Scientist: The target is a bacterial transposase DDE domain-containing protein: MKKTRFVSSDPELQLRGRLVRSLGALRKMLPGSFVERRRRCGRPNCRCADGQHLHSQYQLSVLAEGKLKTYNVPAAQAELVRHRVGLHRRFEKAAAMISALNLRRWLRQSKPREQ

The starting nanobody, numbered sequentially like the target, is: QVKLQQSGGGLVQPGGSLRLSCAASESISGLYMMGWYRQAPGNQRELVATIFSNGGTIYADSVKGRFTISRDNAKNTVYLQMNNLEPGDTAVYYCNLFIVRRGNIIADYWGQGTQVTVSS

In silico complex, binder last:
Amino acid sequence: MKKTRFVSSDPELQLRGRLVRSLGALRKMLPGSFVERRRRCGRPNCRCADGQHLHSQYQLSVLAEGKLKTYNVPAAQAELVRHRVGLHRRFEKAAAMISALNLRRWLRQSKPREQ
Amino acid sequence: QVKLQQSGGGLVQPGGSLRLSCAASESISGLYMMGWYRQAPGNQRELVATIFSNGGTIYADSVKGRFTISRDNAKNTVYLQMNNLEPGDTAVYYCNLFIVRRGNIIADYWGQGTQVTVSS
């Protein structure tokens, strides 16, 4: 016998379920903001000194307990860190949509008065 | 504010077809769902079909195989092709756009509604 997942007959709950299941792929999220800056290194004999061959510098900035902390990101890790910060953005949006969908359903069923 | 303009609908005999359209007043980016709910008199509004921002679709069981939702991003428009219509499909159909905006603000827009009547 095949083991099948129970699927809600309510399509709105199926949509919520799809959103919830997508959260597992976001588990490696990183907080904060990822920034790329193009800079001269300051050495007079480097190619970047002419302003045409700038170096990339990568930073991750995290707000923790009201304090901004900024980290240098090695170039070899830049795309991974950028991706993982993007996962956090996806998580925030999915959570917002799940909770708003629940609010829509609660309002429809309970019909509470708005103040 | 996004406005949703619906078109289509009307009276059709059982077994007939209709196509509903819903055009958004601006292009939509980010995480969203766009599609249709329907409401018959005395019933709660129920989801019929929706298309997710990544192209995934969900249908109510009662319309699977008969209805198809599609999207034209150049026109900011979604379409609902309704085939093999039954009297039970009679309802007011409302377009819905459910979207996460900047700062995780949720916006929930509804079209004006269009009547679909399936009657012999």
């Amino acid at each position: 016998m095949k083991k099948t997942r129970f699927v809600s007959s309510d399509p709105e709950l199926q949509l919520r379920g799809r959103l919830v299941r997508s959260l597992g792929a976001l588990r490696k999220m990183l907080p904060g903001s990822f920034v790329e800056r193009r800079r001269r290194c300051g050495r007079p004999n480097c190619r970047c000194a002419d302003g045409q061959h700038l170096h990339s510098q990568y930073q991750l900035s995290v707000l923790a307990e009201g304090k901004l902390k900024t980290y240098n990101v090695p170039a070899a890790q830049a795309e991974l860190v950028r991706h993982r910060v993007g996962l956090h953005r996806r998580f925030e949006k999915a959570a917002a949509m799940i909770s708003a969908l629940n609010l829509r359903r609660w309002l429809r069923q309970s019909k509470p008065r708005e103040q | 504010q996004v406005k949703l303009q619906q078109s289509g609908g009307g009276l059709v005999q059982p077994g007939g077809s209709l196509r509903l359209s819903c055009a958004a007043s601006e292009s939509i980016s980010g995480l969203y769902m766009m599609g249709w709910y329907r409401q018959a008199p005395g019933n709660q509004r129920e989801l019929v079909a929706t298309i997710f921002s990544n192209g995934g679709t969900i249908y109510a069981d009662s319309v699977k195989g008969r209805f198809t939702i599609s999207r034209d991003n150049a026109k900011n428009t979604v379409y609902l092709q309704m085939n093999n219509l039954e009297p039970g499909d009679t309802a007011v159909y409302y377009c819905n756009l459910f979207i996460v905006r900047r700062g995780n603000i949720i916006a929930d827009y509804w079209g004006q509604g269009t009547q679909v009547t399936v009657s012999s």

Colleague: Every structure and binding outcome here is computed, and none is measured.

Scientist: Does M33S+Y59Q, in the binder's CDR1 and CDR2, favour binding or disfavour it?

Colleague: It is predicted to disfavour it. Neither the start nor this variant has a reliable pose, so contacts cannot say why. The start remains the reference.

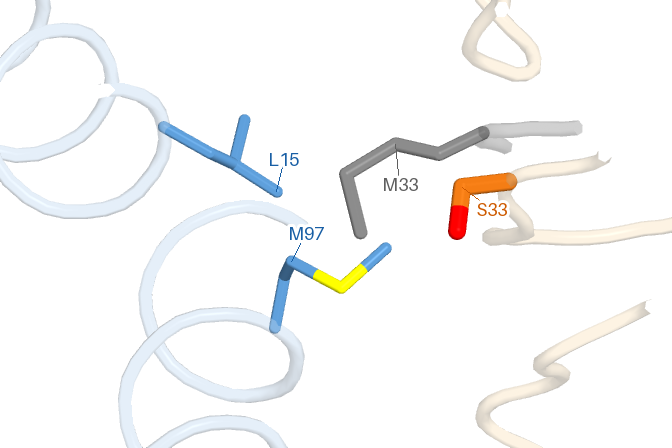
M33S near target Leu15 and Met97, with the old side chain gray, the new one orange and target residues blue. Dashes in these pictures mark polar contacts in a single prediction; only those that persist from model to model count as bonds in the text.

Scientist: Is F52Y+I99Y+V100L+D108G likely to gain or lose affinity?

Colleague: Likely to lose it. This enlarges three CDR2 and CDR3 side chains and removes a charge, but the binder still finds no convincing position.

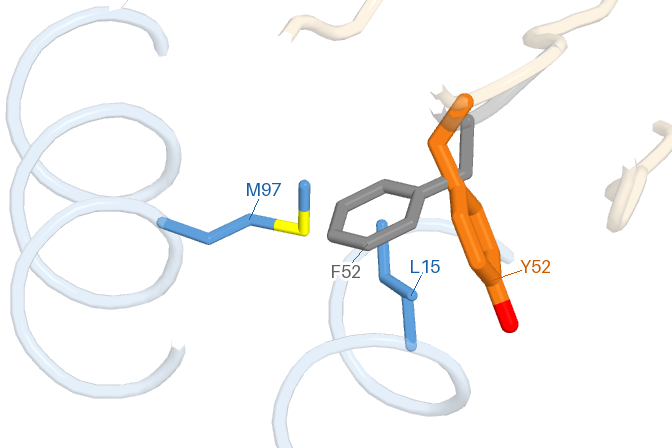
F52Y near target Leu15 and Met97, with the old binder laid onto the new pose.

Scientist: Would you label M33I+N104K+I106Y a gain, a loss or neutral?

Colleague: A predicted loss. Branching in CDR1, plus a positive charge and a ring in CDR3, leaves the placement unresolved.

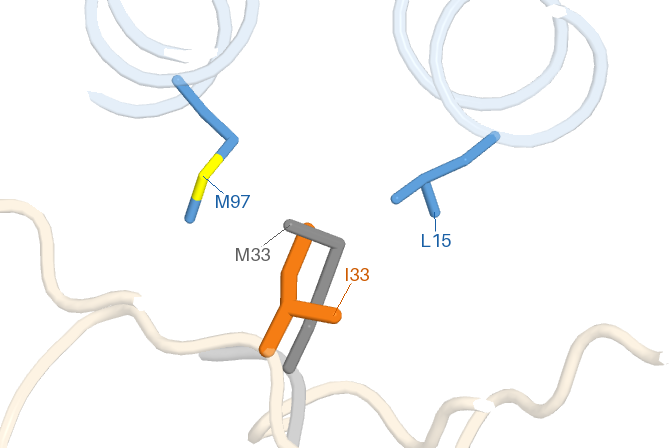
M33I near target Leu15 and Met97.

Scientist: Does T57Y+D108N make the binder stickier?

Colleague: No, it is modelled as less sticky. CDR2 gains a ring and CDR3 loses an acid, again with no dependable contacts to interpret.

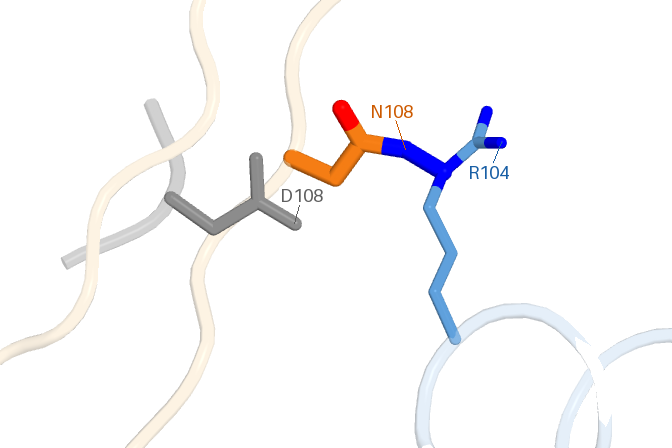
D108N near target Arg104.

Scientist: Is Y32G+M33L+I58V+I106V harmful or helpful?

Colleague: Helpful, the prediction says, and it becomes the reference. A credible pose emerges. Binder Leu33 rests against target Leu15 and Met97, and binder Val106 against target Ala96, Met97 and Ala100. Binder Val58 grazes target Pro11, Gln14, Leu15 and Arg18, while Gly32 has no consistent partner. Compact hydrophobic side chains may suit these largely nonpolar helix faces, but no single mutation can take the credit.

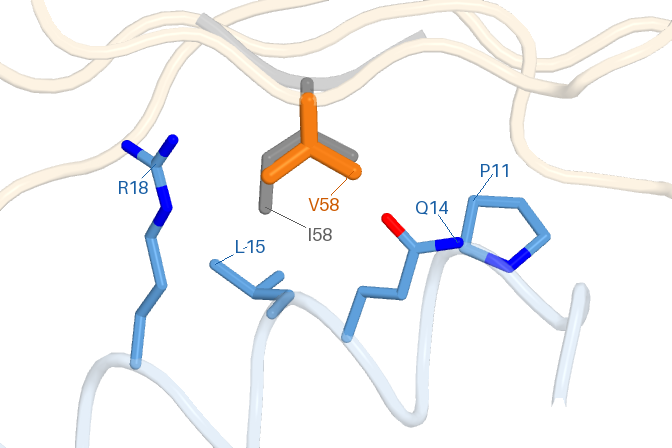
I58V beside target Pro11, Gln14, Leu15 and Arg18.

Scientist: Does L33I+G56E+T57S+Y59F favour binding?

Colleague: It disfavours it in the prediction, and the pose becomes uncertain. In the reference, binder Leu33 sits on the hydrophobic patch, Thr57 hydrogen-bonds through its backbone to target Arg18, and Gly56 and Tyr59 lie at the fringe. Isoleucine branches closer to the backbone than leucine and may fit less well, though the CDR2 mutations could equally be responsible.

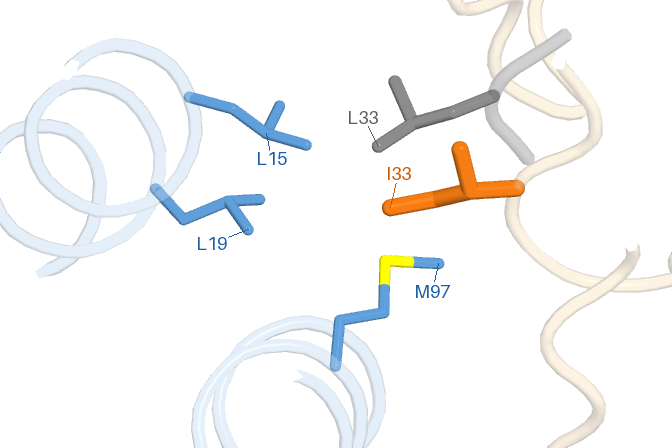
L33I beside target Leu15, Leu19 and Met97.

Scientist: Should G56Q+D108V gain or lose affinity?

Colleague: It is expected to lose a great deal, with no trustworthy pose left. Binder Asp108 forms a salt bridge with target Arg104, which valine cannot do. Replacing binder Gly56, next to target Arg18, may also constrain CDR2.

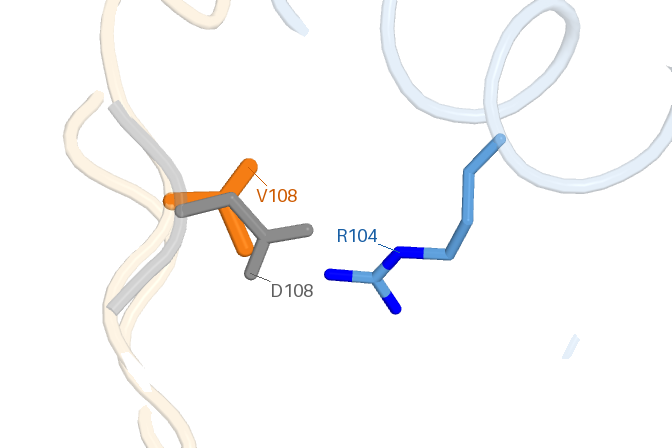
D108V near target Arg104, with the variant laid onto the earlier pose.

Scientist: Gain, loss or neutral for F98L+I99V+R101L, all in CDR3?

Colleague: A computed gain, and the new reference. Binder Phe98 touches target Met97, Ala100, Leu101 and Arg104, whereas Leu98 keeps just Ala100 and Leu101. Binder Val99 now brushes target Met97, and binder position 101 has no stable contact before or after. Framework Trp110 also settles against target Arg104, so perhaps removing the ring lets its neighbours seat better.

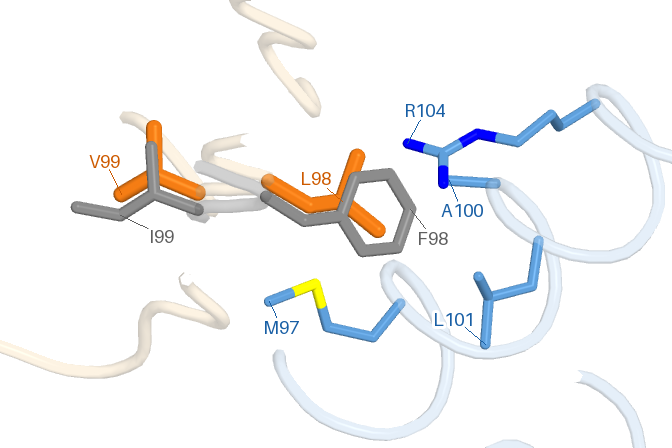
F98L and I99V beside target Met97, Ala100, Leu101 and Arg104.

Scientist: Is the binder stickier with L31G+L98G+V100T?

Colleague: No, it is predicted to be far less sticky and has no clear placement. Binder Leu31, Leu98 and Val100 together cover the target helix from Lys93 to Leu101. Two glycines and a polar threonine probably strip away too much hydrophobic surface.

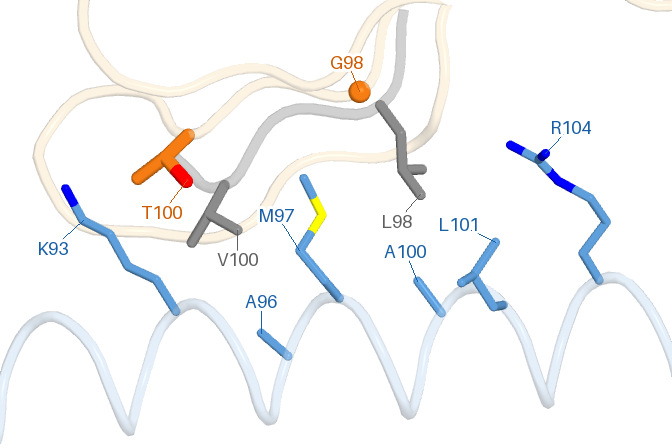
L98G and V100T near target Lys93, Ala96, Met97, Ala100, Leu101 and Arg104, with the variant laid onto the earlier pose.

Scientist: Does G32Y+V58I+V100I help or harm?

Colleague: It apparently does great harm, and the predicted pose dissolves. Binder Gly32 only skims target Met97, but Val58 lies against target Leu15, and Val100 against target Lys93, Ala96 and Met97. All three grow, so crowding is plausible, though this trial cannot locate it.

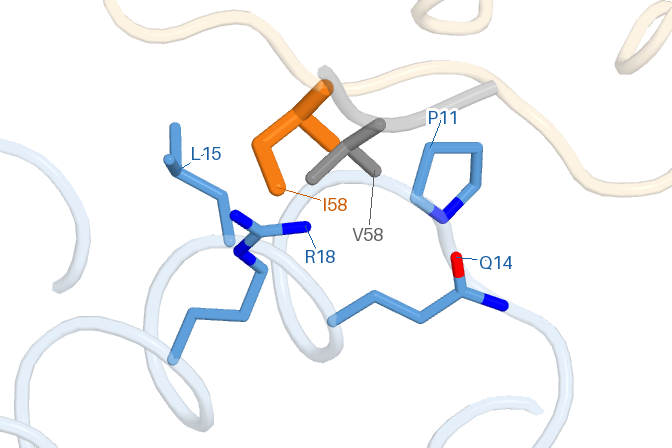
V58I beside target Pro11, Gln14, Leu15 and Arg18.

Scientist: Is binding favoured or disfavoured by F52I+I105R?

Colleague: Neither, the prediction suggests, so the reference stands. Binder Ile52 keeps the phenylalanine's contacts with target Leu15 and Arg18 but misses Leu19. Position 105 has no lasting partner either way. Binder Val58 picks up target Arg18 and binder Asn104 picks up target Glu92, while binder Leu31 and Ala60 lose contacts. These shifts may cancel.

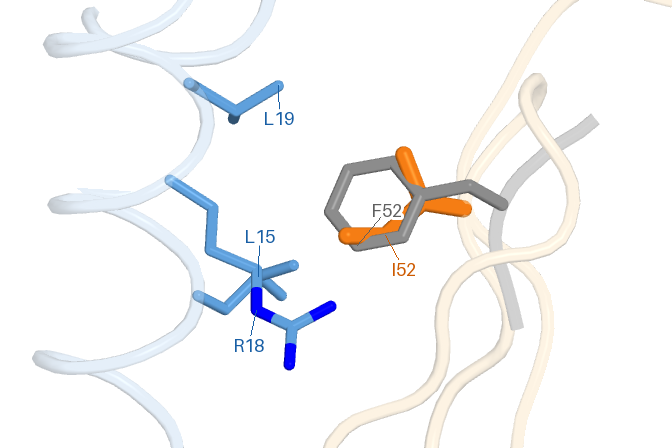
F52I beside target Leu15, Arg18 and Leu19.

Scientist: How is affinity likely to move with L31F+V58I+Y59F+D108L?

Colleague: Sharply down, by prediction, without a settled pose. Leucine cannot maintain the salt bridge to target Arg104. Binder positions 31, on target Lys93 and Met97, and 58, on target Leu15, also get bulkier, and peripheral Tyr59 loses its hydroxyl. Several causes are possible.

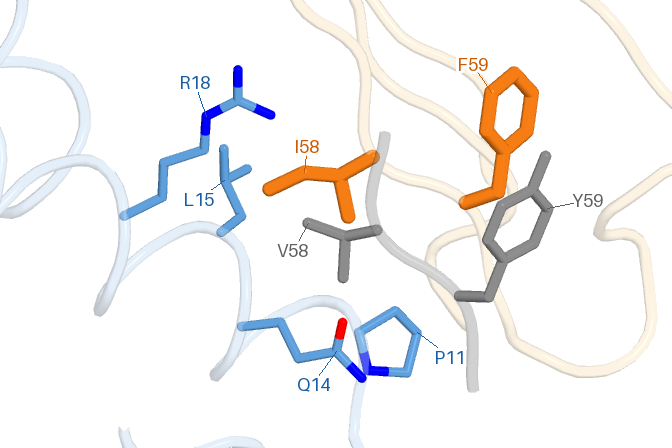
V58I and Y59F beside target Pro11, Gln14, Leu15 and Arg18.

Scientist: Which label fits G32Y+I105R?

Colleague: A large predicted gain, and it becomes the reference. The mutated residues hardly explain it: binder Tyr32 just brushes target Met97, as glycine does, and Arg105 holds nothing steadily. Elsewhere, binder Leu33 adds target Leu101, Tyr37 adds target Glu12, and Val58 adds target Arg18. The effect may be indirect, through loop shape. It also suggests that the valine mutations, rather than tyrosine itself, are the trouble in G32Y+V58I+V100I.

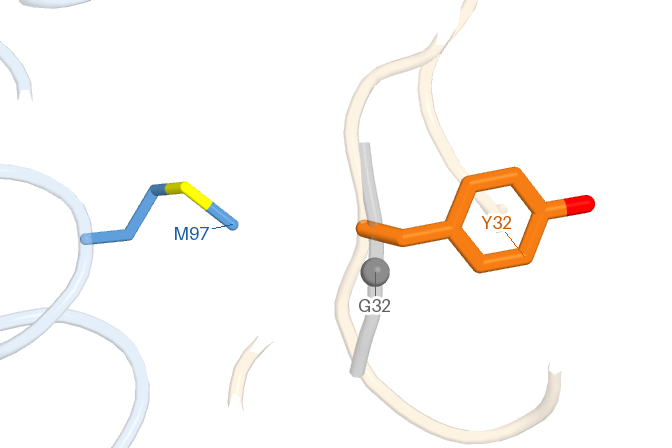
G32Y beside target Met97.

Scientist: Does F52E+V58F+L98E+D108E make it stickier?

Colleague: No, far less sticky in the prediction, with no firm pose. Binder Phe52 and Leu98 cover hydrophobic target residues, including Leu15 and Leu101 respectively, where burying glutamate is probably costly. A ring at binder position 58 may crowd target Pro11, Leu15 and Arg18, and Glu108 keeps the salt bridge's charge but changes its reach.

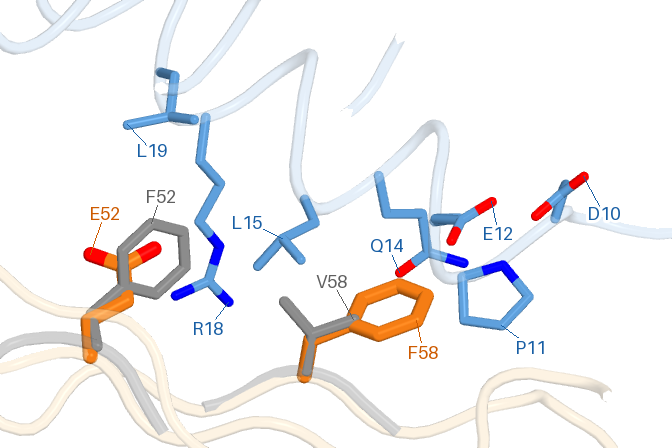
V58F and F52E near target Asp10, Pro11, Glu12, Gln14, Leu15, Arg18 and Leu19, with the variant laid onto the earlier pose.

Scientist: Harmful or helpful: Y32N+L33R+Y59F+L98F?

Colleague: Very harmful, as modelled, and the placement becomes unreliable. I suspect binder Arg33 most, since it puts a charge where leucine meets target Leu15, Met97 and Leu101. Phe98 is compatible with a pose in an earlier reference, and binder Tyr32 and Tyr59 touch the target only lightly, but none is tested alone.

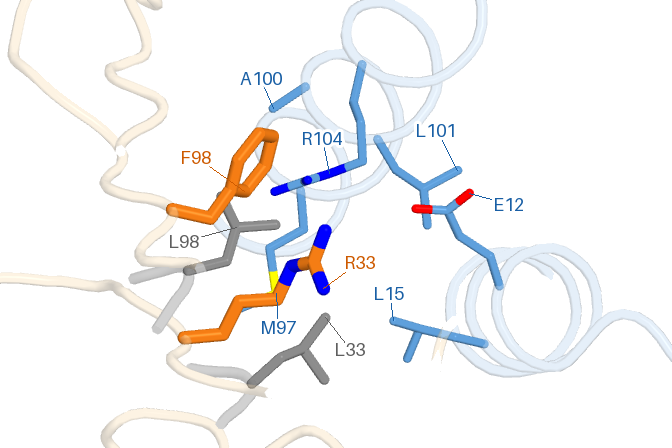
L98F and L33R beside target Glu12, Leu15, Met97, Ala100, Leu101 and Arg104.

Scientist: Does L33M+N96W+L98I+V106I favour binding?

Colleague: It strongly disfavours predicted binding, although a pose survives. Binder Met33 and Ile106 keep their predecessors' partners. Binder Trp96 leans on target Arg104 without asparagine's hydrogen bond, and Ile98 loses target Leu101 and only grazes Met97 and Ala100. Binder Val100 also leaves target Ala96. The lost bond and looser packing probably both matter.

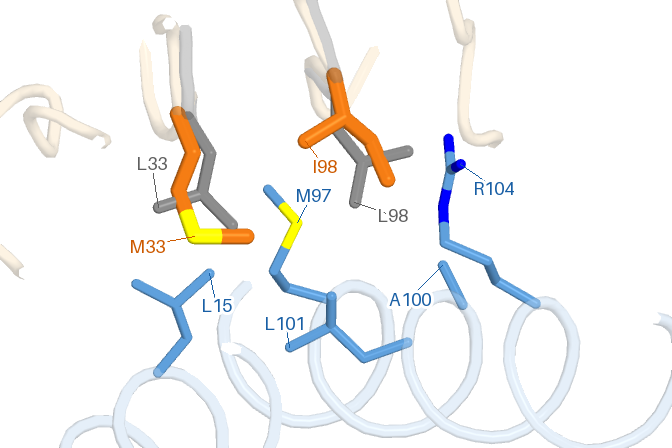
L33M and L98I beside target Leu15, Met97, Ala100, Leu101 and Arg104.

Scientist: Would L98V+N104R gain or lose affinity?

Colleague: It would likely lose affinity. Binder Val98 reaches only target Met97, giving up Ala100 and Leu101. Binder Arg104 lies against target Glu92 as asparagine does, with no salt bridge appearing. The shorter side chain at 98 seems the likelier cause.

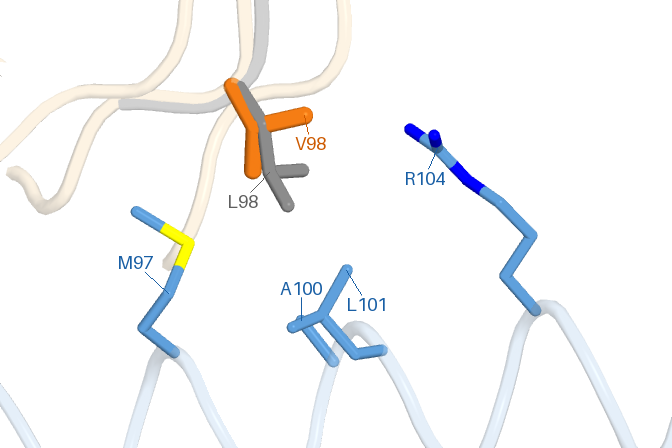
L98V beside target Met97, Ala100, Leu101 and Arg104.

Scientist: Is V58N+D108R a gain, a loss or neutral?

Colleague: A large computed loss, leaving no credible pose. Binder Arg108 would face target Arg104, presumably turning attraction into repulsion, and binder Asn58 brings a polar amide to target Pro11 and Leu15.

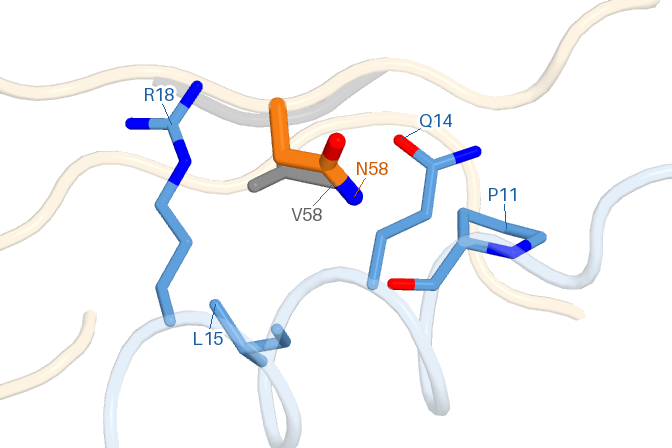
V58N near target Pro11, Gln14, Leu15 and Arg18, with the variant laid onto the earlier pose.

Scientist: Does G56P+N96S+D108T make the binder stickier?

Colleague: No, it is expected to be less sticky. Binder Ser96 preserves the hydrogen bond to target Arg104, but Thr108 trades the salt bridge for a faint touch. Binder Pro56 presses on target Arg18 more than glycine does, yet Thr57 loses its backbone bond to that arginine and Val58 loses its contact with it, perhaps because proline reshapes the loop.

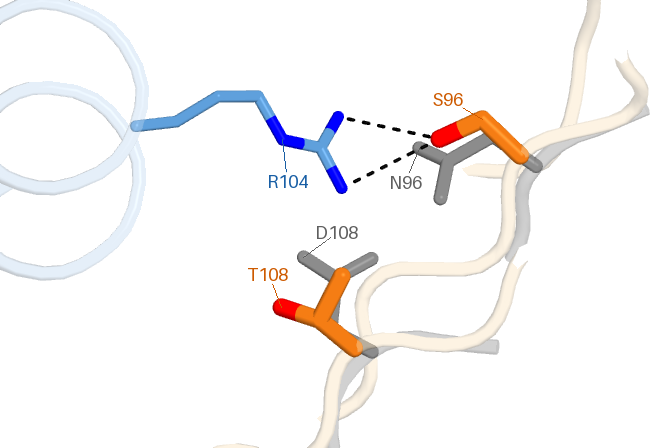
N96S and D108T beside target Arg104.

Scientist: Which design is best overall?

Colleague: The reference after G32Y+I105R, predicted to bind far better than the start. With Tyr32 restored, it carries M33L+I58V+F98L+I99V+R101L+I105R+I106V: QVKLQQSGGGLVQPGGSLRLSCAASESISGLYLMGWYRQAPGNQRELVATIFSNGGTVYADSVKGRFTISRDNAKNTVYLQMNNLEPGDTAVYYCNLLVVLRGNRVADYWGQGTQVTVSS

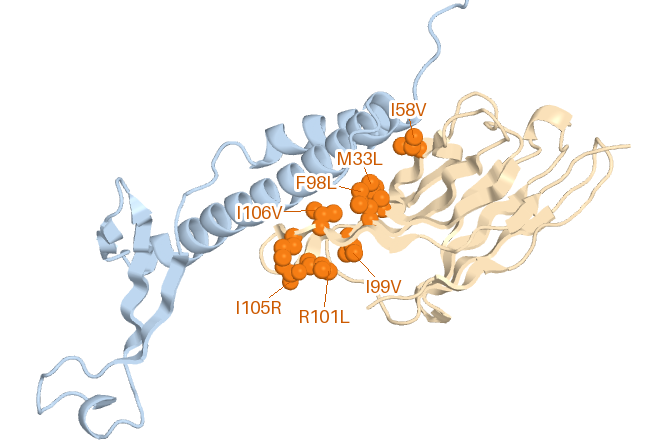
The whole final complex, with the target pale blue, the binder pale orange and side chains that differ from the start as orange spheres.

Scientist: What does this target want from a binder?

Colleague: The predictions favour closely fitting hydrophobic side chains across two helical stretches. Binder Leu31, Leu98, Val100 and Val106 cover the target from Lys93 to Leu101. Binder Leu47, Thr50, Phe52 and Val58 gather around target Leu15, and binder Leu33 bridges both stretches. Isoleucine appears tolerable at 52, at least alongside Arg105.

They also favour polar anchors. Target Arg104 takes a salt bridge from binder Asp108, hydrogen bonds from Asn96 and Tyr37, and packing from Trp110. Binder Tyr37 also bonds to target Glu12, the Thr57 backbone to target Arg18, and Gln44 to the backbone of target Arg108. Binder Tyr32 and Arg105 are favoured together despite little direct contact.

Since mutations come in groups, the warnings are inferences. On the binder, avoid charges at 33, 52 and 98, shorter or beta-branched residues at 98, extra bulk at 58 and 100, and replacing Gly56 or Asp108.